# Designing a nanobody against a phage tail assembly chaperone-like protein

The target is a phage tail assembly chaperone-like domain-containing protein from Sporomusaceae.

Target sequence: MNRHYAKFNENGERETSITFNIHFSNEEELQPYLKKGFIPVTDEEQALYATNQYLRGTDGKPVQKPPYVPTAEEKMAAIRTERDWLLDASDKYMMIDYPVTDEQRETWRIYRQALRDMPANCDPDNPTWPVAPQ

Starting nanobody, numbered sequentially along the chain: QVQLQESGGGLVQPGGSLRLSCTASESISSIRFAGWYRQISGKERELVARIFNELDLTDYSDSVKGRFTITRDNTKNTVYLQMNSLKRGDTAVYYCNALISIEKYRILIWGQGTQVTVSS

Structure prediction before any mutation:
């Protein structure tokens, strides 16, 4: 009787796990889970699967999931949203009565212009973000 | 896949308080920017509050200033909305929206919403 058991779908993704003294305490309590397809995993394997970054490979061993890769549309939506939030967060520096020097305000204006321009000119796989003034 | 799980909605009397939570479902992800939005029945979704992690900045709609507070717990990948002095006009479905970093990618995701009902 192992400490951890897990159930996997047909793609090797962990659906759920059970643990001794949490979900079962003896072989009799374990049997219904075994009938549902739970299989033993080691402590080390359970730690990997719990990250949700590993699949159960065809040899029964953990293999790293392929990296998540967003679509081009998802990449650009995230870039534009972050850009808009950075513009919103810096709006205050453009206010005439905000306590910054004219030189500081100009530095923020340049940064904000770079933010406006960057989505049209960026590589969605490697965006270069303007650096906010100090 | 990364999902946002909202909780904490419910029924409350006017003047009461609720605390909404929004948690990213993956331990390897981090929330960079997050906001709470609400949809009042028959109206478009509107911003309630936003928090910007790197700029130590919060932003509130005028209708909630002084009553609602957005906070973040980076150790739990969770953003909170503390709602005090609730009014009947605050009745809405509240949605969490977040920009999530996973490795070198960022994605924008919405939660499924949690109902807040303020009635006597």
């Amino acid at each position: 009787m192992n400490r951890h058991y897990a159930k996997f779908n047909e793609n090797g993704e962990r659906e759920t796990s059970i643990t001794f003294n949490i979900h079962f305490s003896n072989e009799e309590e374990l049997q219904p889970y075994l009938k549902k397809g739970f299989i033993p995993v080691t402590d080390e394997e359970q730690a990997l699967y719990a990250t949700n970054q590993y699949l159960r490979g065809t040899d029964g061993k953990p293999v790293q999931k392929p990296p998540y890769v967003p679509t081009a549309e998802e990449k650009m939506a995230a870039i534009r949203t972050e850009r808009d939030w950075l513009l919103d967060a810096s709006d205050k520096y453009m206010m005439i009565d905000y306590p910054v020097t004219d030189e500081q305000r100009e530095t923020w204006r340049i940064y904000r212009q770079a933010l406006r321009d960057m989505p049209a000119n960026c590589d969605p796989d490697n965006p270069t973000w303007p650096v906010a003034p100090q | 896949q990364v999902q946002l799980q909202e909780s904490g909605g419910g029924l409350v009397q006017p003047g009461g308080s609720l605390r909404l939570s929004c948690t990213a479902s993956e331990s390897i992800s981090s929330i960079r920017f997050a906001g709470w939005y609400r949809q009042i029945s028959g109206k478009e979704r509107e911003l309630v509050a936003r928090i910007f992690n790197e700029l130590d900045l919060t932003d509130y709609s005028d209708s909630v200033k002084g009553r609602f507070t957005i906070t973040r717990d980076n150790t739990k990948n969770t953003v909170y909305l503390q709602m005090n002095s609730l009014k009947r006009g605050d009745t809405a479905v509240y949605y969490c929206n977040a920009l999530i970093s996973i490795e070198k990618y960022r994605i924008l995701i919405w939660g499924q919403g949690t109902q807040v009902t303020v009635s006597s």

Nothing here is measured in a lab: every structure and outcome is a computed prediction.

## 1. Position 99

Does the candidate with L to P at binder position 99, in CDR3, hold on to the target more tightly?

Result: Seemingly not; its predicted grip loosens. In the parent sequence, here the starting design, L99 rests against the target's helical residues A78, E82 and W85. With proline, no reliable bound structure emerges. Proline has less reach and constrains the backbone, and either could unsettle the loop.

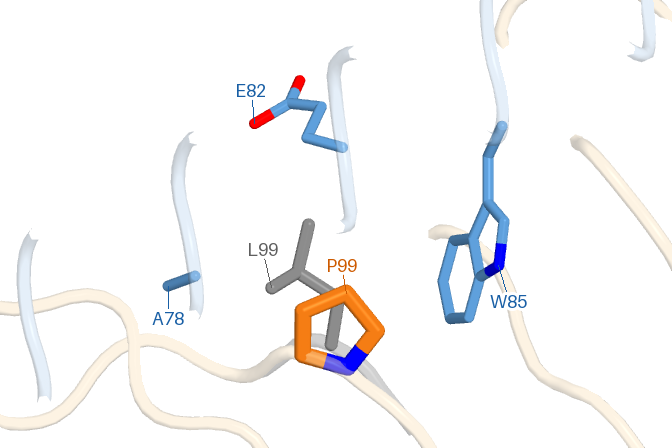
L to P at position 99, overlaid on the parent's pose near target A78, E82 and W85, with the old side chain gray, the new one orange and the target's residues blue. The close-ups each come from a single predicted structure, whose polar contacts are dashed; the text goes by what most predictions agree on, which may be fewer bonds.

## 2. Positions 99 and 105

Is binding gained or reduced with L to P at position 99 plus Y to A at position 105?

Result: Reduced, by prediction. The ring of Y105, also in CDR3, lies against target P70 and K75, a surface alanine could hardly cover. The binder's placement is again uncertain, but proline alone already does that, so the alanine's effect is unknown.

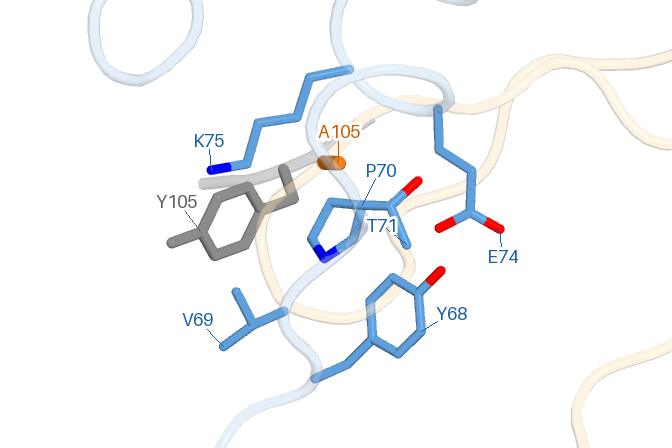
Y to A at position 105, overlaid on the parent's pose near target P70, E74 and K75.

## 3. Positions 34 and 55

Are A to W at position 34, in CDR1, and L to W at position 55, in CDR2, predicted to strengthen or weaken binding?

Result: Predicted to weaken it. In the parent, A34 only grazes target W85, and L55 brushes target L86 and A89. The candidate has no dependable pose. Tryptophan may be too bulky at one or both sites.

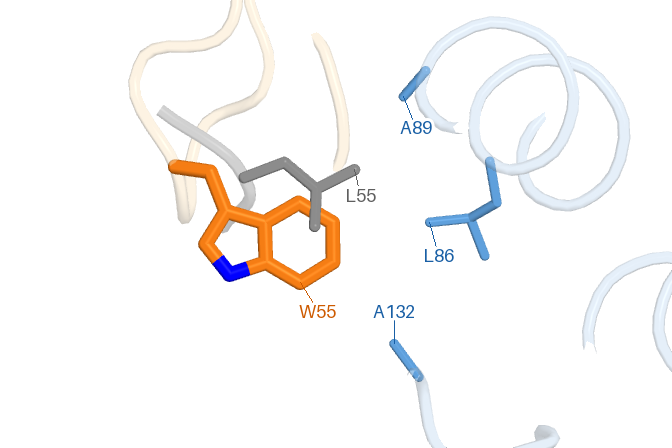
L to W at position 55, overlaid on the parent's pose near target L86, A89 and A132.

## 4. Position 26

Does E to A at position 26, in CDR1, give a tighter hold?

Result: Seemingly not; the predicted grip stays similar. E26 only skims target T51 and N52, and alanine makes no lasting contact, so there is probably little to lose. Elsewhere, binder F33 slips off target E82, and binder E54 comes near that same negative charge. The parent sequence stays.

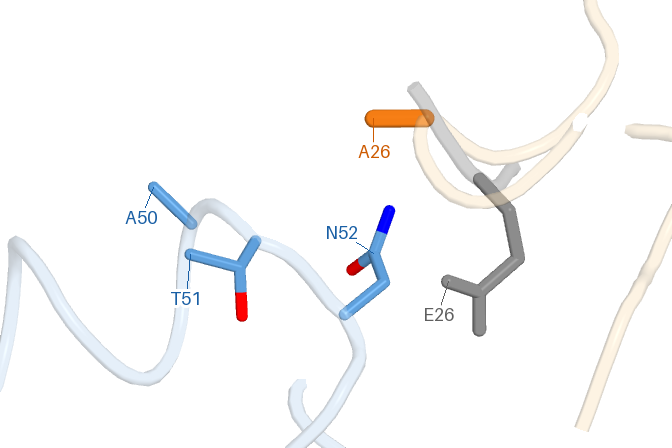
E to A at position 26, with the parent overlaid on the new pose near target A50, T51 and N52.

## 5. Position 57

Is binding gained or reduced with L to Y at position 57, in CDR2?

Result: Gained, by prediction. Both side chains sit against target A89, while binder L99 loses its contact with target W85. A flat ring may cover the small alanine better, though the contacts alone do not explain the gain. Y57 joins the parent sequence.

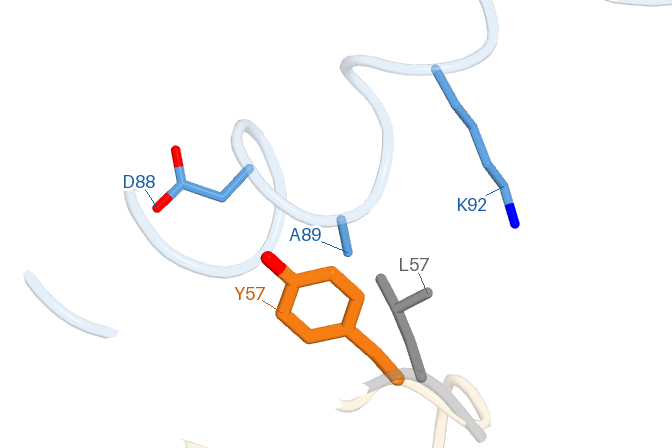
L to Y at position 57, near target D88, A89 and K92.

## 6. Position 100

Is I to V at position 100, in CDR3, predicted to strengthen or weaken binding?

Result: Predicted to strengthen it. Neither side chain steadily touches the target, yet contacts appear elsewhere: binder F33 meets target L86, binder E103 meets target Y68, and binder K104 hydrogen-bonds to the backbone of target D125. The smaller valine may let the loop settle differently. V100 is carried forward.

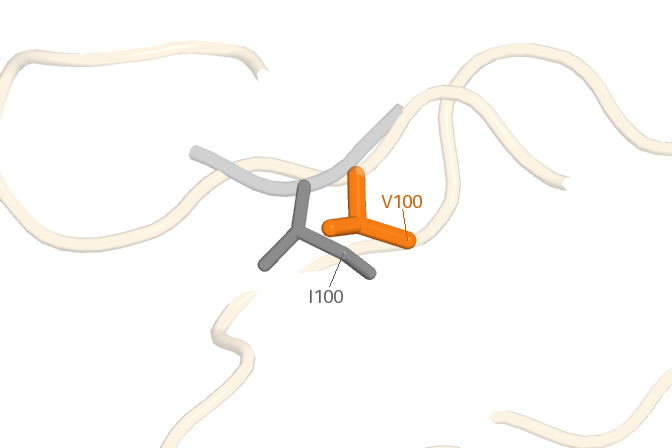
I to V at position 100, with no target residue close enough to draw.

## 7. Position 104

Does K to S at position 104, in CDR3, make the binder hold on more tightly?

Result: Seemingly not; the predicted grip loosens. The hydrogen bond to target D125 disappears, and serine finds no steady partner in this candidate. Binder E103 also loses its packing and backbone hydrogen bond with target Y68, and binder R32 stops packing against target E82. The cost may come from a wider shift of the loops.

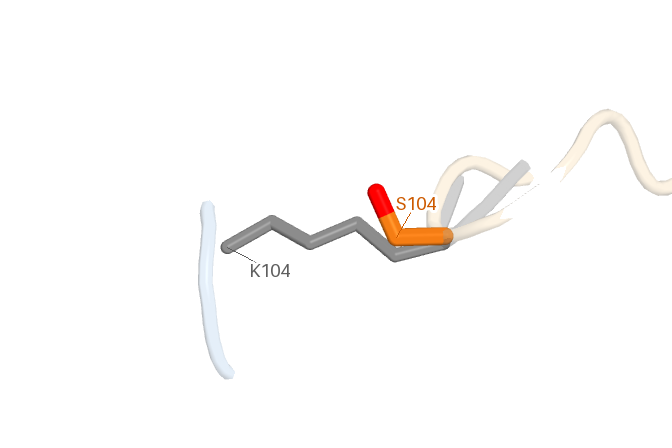
K to S at position 104, with the parent overlaid on the new pose and no target residue close enough to draw.

## 8. Positions 52, 99 and 104

Is binding gained or reduced with F to N at position 52, L to V at position 99 and K to S at position 104?

Result: Greatly reduced, by prediction. In the parent, F52 of CDR2 covers target W85 and A89, L99 meets target A78 and E82, and K104 bonds to target D125. Shortening all three leaves no trustworthy pose. The drop exceeds that from serine alone, suggesting that one or both of the other edits add to it.

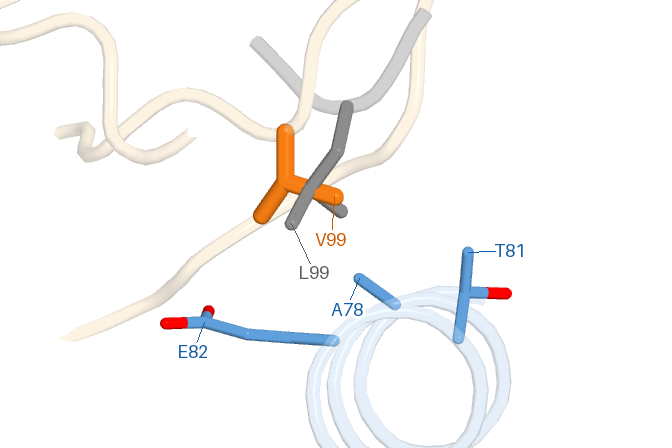
L to V at position 99, near target A78, T81 and E82.

## 9. Positions 33 and 106

Are F to L at position 33, in CDR1, and R to N at position 106, in CDR3, predicted to strengthen or weaken binding?

Result: Neither; predicted binding stays about the same. L33 keeps target E82 and W85 but gives up L86. N106 loses arginine's salt bridge to E82 and only grazes that residue and A78. Binder R50 picks up target W85, while binder R32 stops packing against E82. The salt bridge seems dispensable here, unless the edits offset each other. Neither is kept.

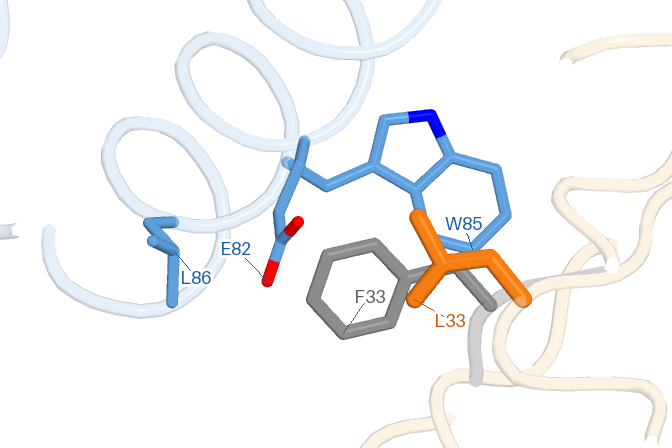
F to L at position 33, near target E82, W85 and L86.

## 10. Positions 52 and 104

Do F to N at position 52 and K to S at position 104 give a tighter hold?

Result: Seemingly not; the predicted grip loosens sharply. The parent's ring on target W85 and A89 and its lysine at target D125 are both replaced, and no reliable pose remains. Serine alone costs less, so losing the ring appears to hurt in this setting, even with L99 intact.

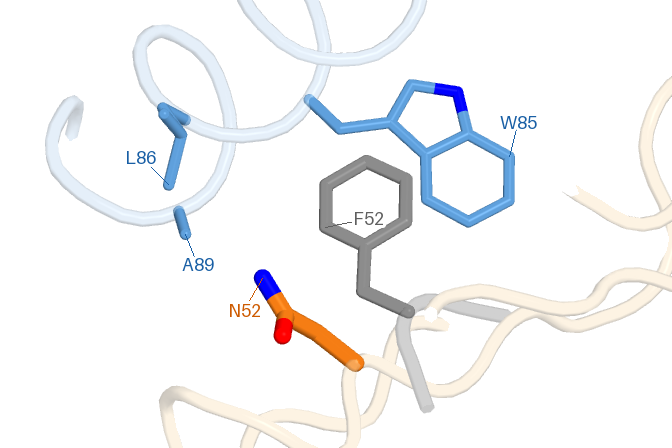
F to N at position 52, near target W85, L86 and A89.

## 11. Positions 50 and 102

Is binding gained or reduced with R to I at position 50, in CDR2, and I to Y at position 102, in CDR3?

Result: Greatly reduced, by prediction. R50 packs against target D88 and forms a salt bridge with it, whereas uncharged isoleucine makes no steady contact. Y102 meets target Y68 as I102 does, but binder E103 lets go of Y68, and binder R32 stops packing against target E82. The lost charge pair is a plausible cause, though the edits are not tested separately.

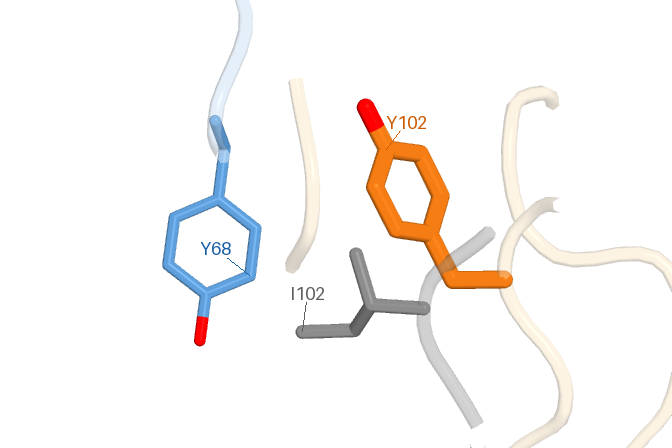
I to Y at position 102, near target Y68.

## 12. Positions 52, 99 and 102

Are F to N at position 52, L to V at position 99 and I to V at position 102 predicted to strengthen or weaken binding?

Result: Predicted to weaken it greatly. N52 keeps target W85 but loses A89. V99 adds target T81 to A78 and E82, and V102 stays on target Y68. Binder R50 gains target W85, but the packing of binder R32 on E82 and F33 on L86 disappears, as does binder K104's bond to D125. These scattered losses cannot be pinned on one edit.

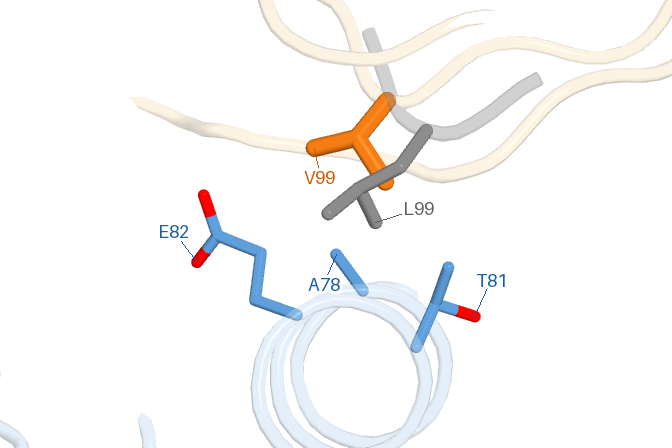
L to V at position 99, near target A78, T81 and E82.

## 13. Positions 99, 104 and 107

Do L to V at position 99, K to S at position 104 and I to L at position 107, all in CDR3, give a tighter hold?

Result: Seemingly yes; the predicted grip tightens. V99 trades target A78 and E82 for T81. S104 now makes the hydrogen bond to the target's D125 backbone, so that bond does not require lysine. L107 keeps target P70 but leaves Y68, where binder I102's packing and E103's hydrogen bond also vanish.

Binder F33 exchanges target L86 for T81, while binder R50 gains W85 and F52 gains E82. The binder seems to reseat itself, which may explain why serine, costly alone, is accommodated here. All three edits enter the parent sequence.

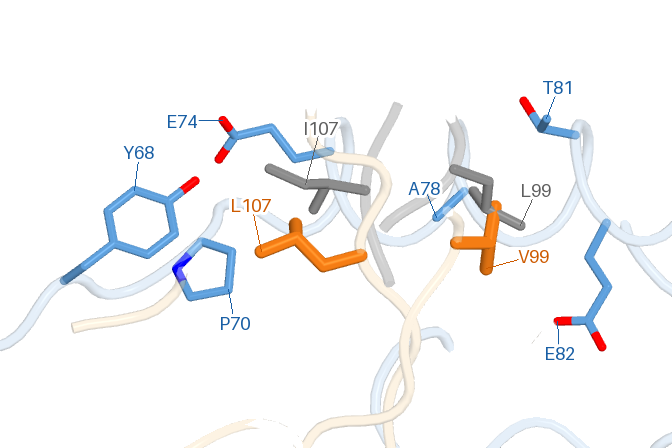
I to L at position 107 and L to V at position 99, near target Y68, P70, A78, T81 and E82.

## 14. Position 107

Is binding gained or reduced with L to N at position 107?

Result: Greatly reduced, by prediction. L107 lies against the nonpolar ring of target P70, and with asparagine the binder has no dependable placement. The amide is similar in size but polar, which suggests that this site needs a hydrophobic side chain.

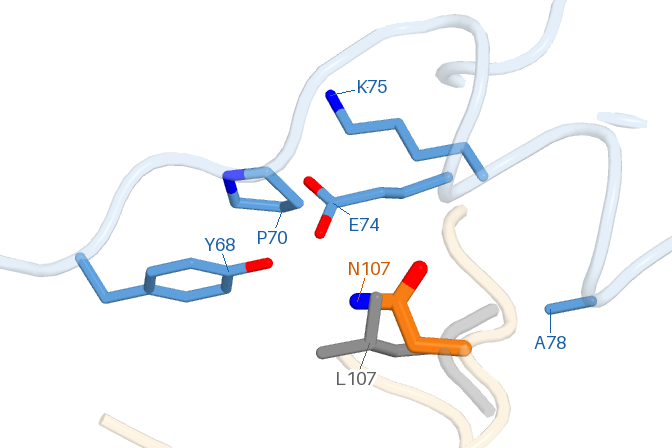
L to N at position 107, overlaid on the parent's pose near target Y68, P70 and K75.

## 15. Position 52

Is F to N at position 52 predicted to strengthen or weaken binding?

Result: Neither; predicted binding stays about the same. In this parent, F52 sits against target E82 and L86, while N52 only brushes W85, L86 and A89. Binder E54 gains L86, and binder Y57 loses target D88. The ring seems to matter less since the CDR3 edits, but the parent sequence keeps it.

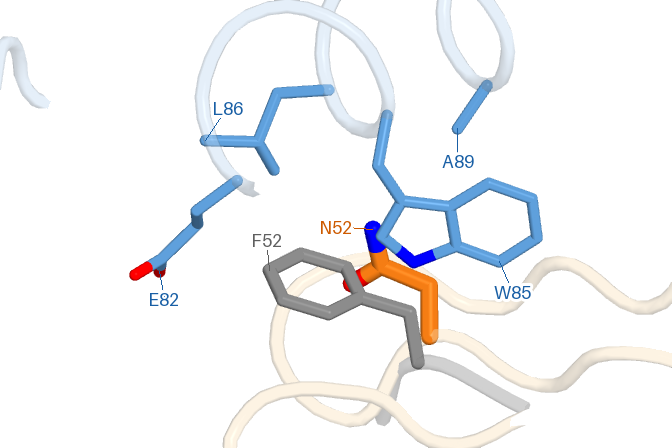
F to N at position 52, near target E82, W85, L86 and A89.

## 16. Positions 33 and 52

Do F to V at position 33 and F to N at position 52 give a tighter hold?

Result: Seemingly yes; the predicted grip tightens. V33 keeps target E82 and W85 and releases T81, while binder V99 gains A78 and E82. N52, E54 and Y57 behave as in the previous candidate. Since asparagine alone changes little, valine appears to supply the gain, at least alongside N52. Its smaller size may let CDR3 approach the target's helix. Both edits are kept.

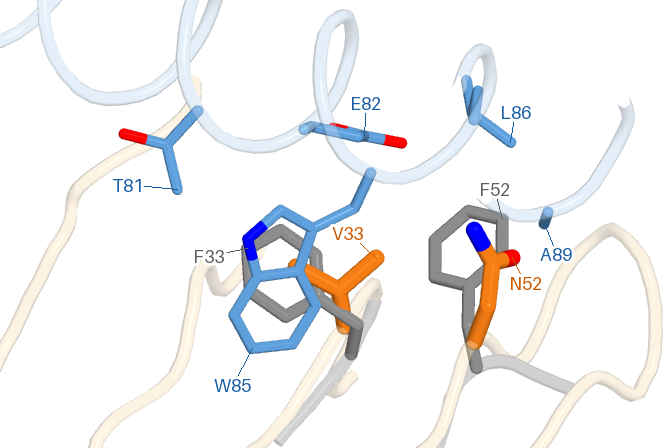
F to V at position 33 and F to N at position 52, near target T81, E82, W85, L86 and A89.

## The best design and what the target wants

Candidate 16 is the best overall, with a confidently modelled interface and far better predicted binding than the start. It carries V33, N52, Y57, V99, V100, S104 and L107.

Final sequence: QVQLQESGGGLVQPGGSLRLSCTASESISSIRVAGWYRQISGKERELVARINNELDYTDYSDSVKGRFTITRDNTKNTVYLQMNSLKRGDTAVYYCNAVVSIESYRLLIWGQGTQVTVSS

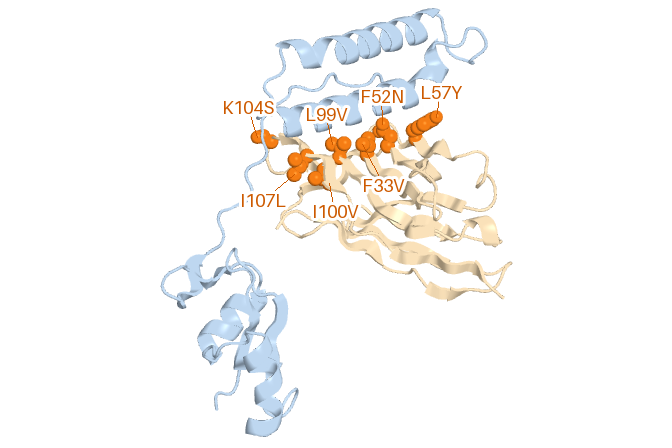
The final complex, with the target pale blue, the binder pale orange and side chains that differ from the start as orange spheres.

Along the target's helix from A78 to A89, the predictions favor compact hydrophobic side chains at binder positions 33 and 99, leucine at 55 against L86, A89 and nearby W108, and tyrosine at 57 over A89. They also favor keeping positive charge opposite the helix's acids: binder R50 pairs with D88, and R32 and R106 pair with E82, though R106 appears replaceable in one setting.

At the target's loops, the favored binder has a hydrophobic residue at 107 against P70, retains Y105 on P70 and K75, and offers a hydrogen bond from 104 to the D125 backbone. Valine at 100 seems to help indirectly.

The predictions argue against proline at 99, asparagine at 107, paired tryptophans at 34 and 55, and isoleucine at 50 together with tyrosine at 102. They favor serine at 104 and asparagine at 52 only in suitable company, so these edits are best judged together with the rest of the sequence.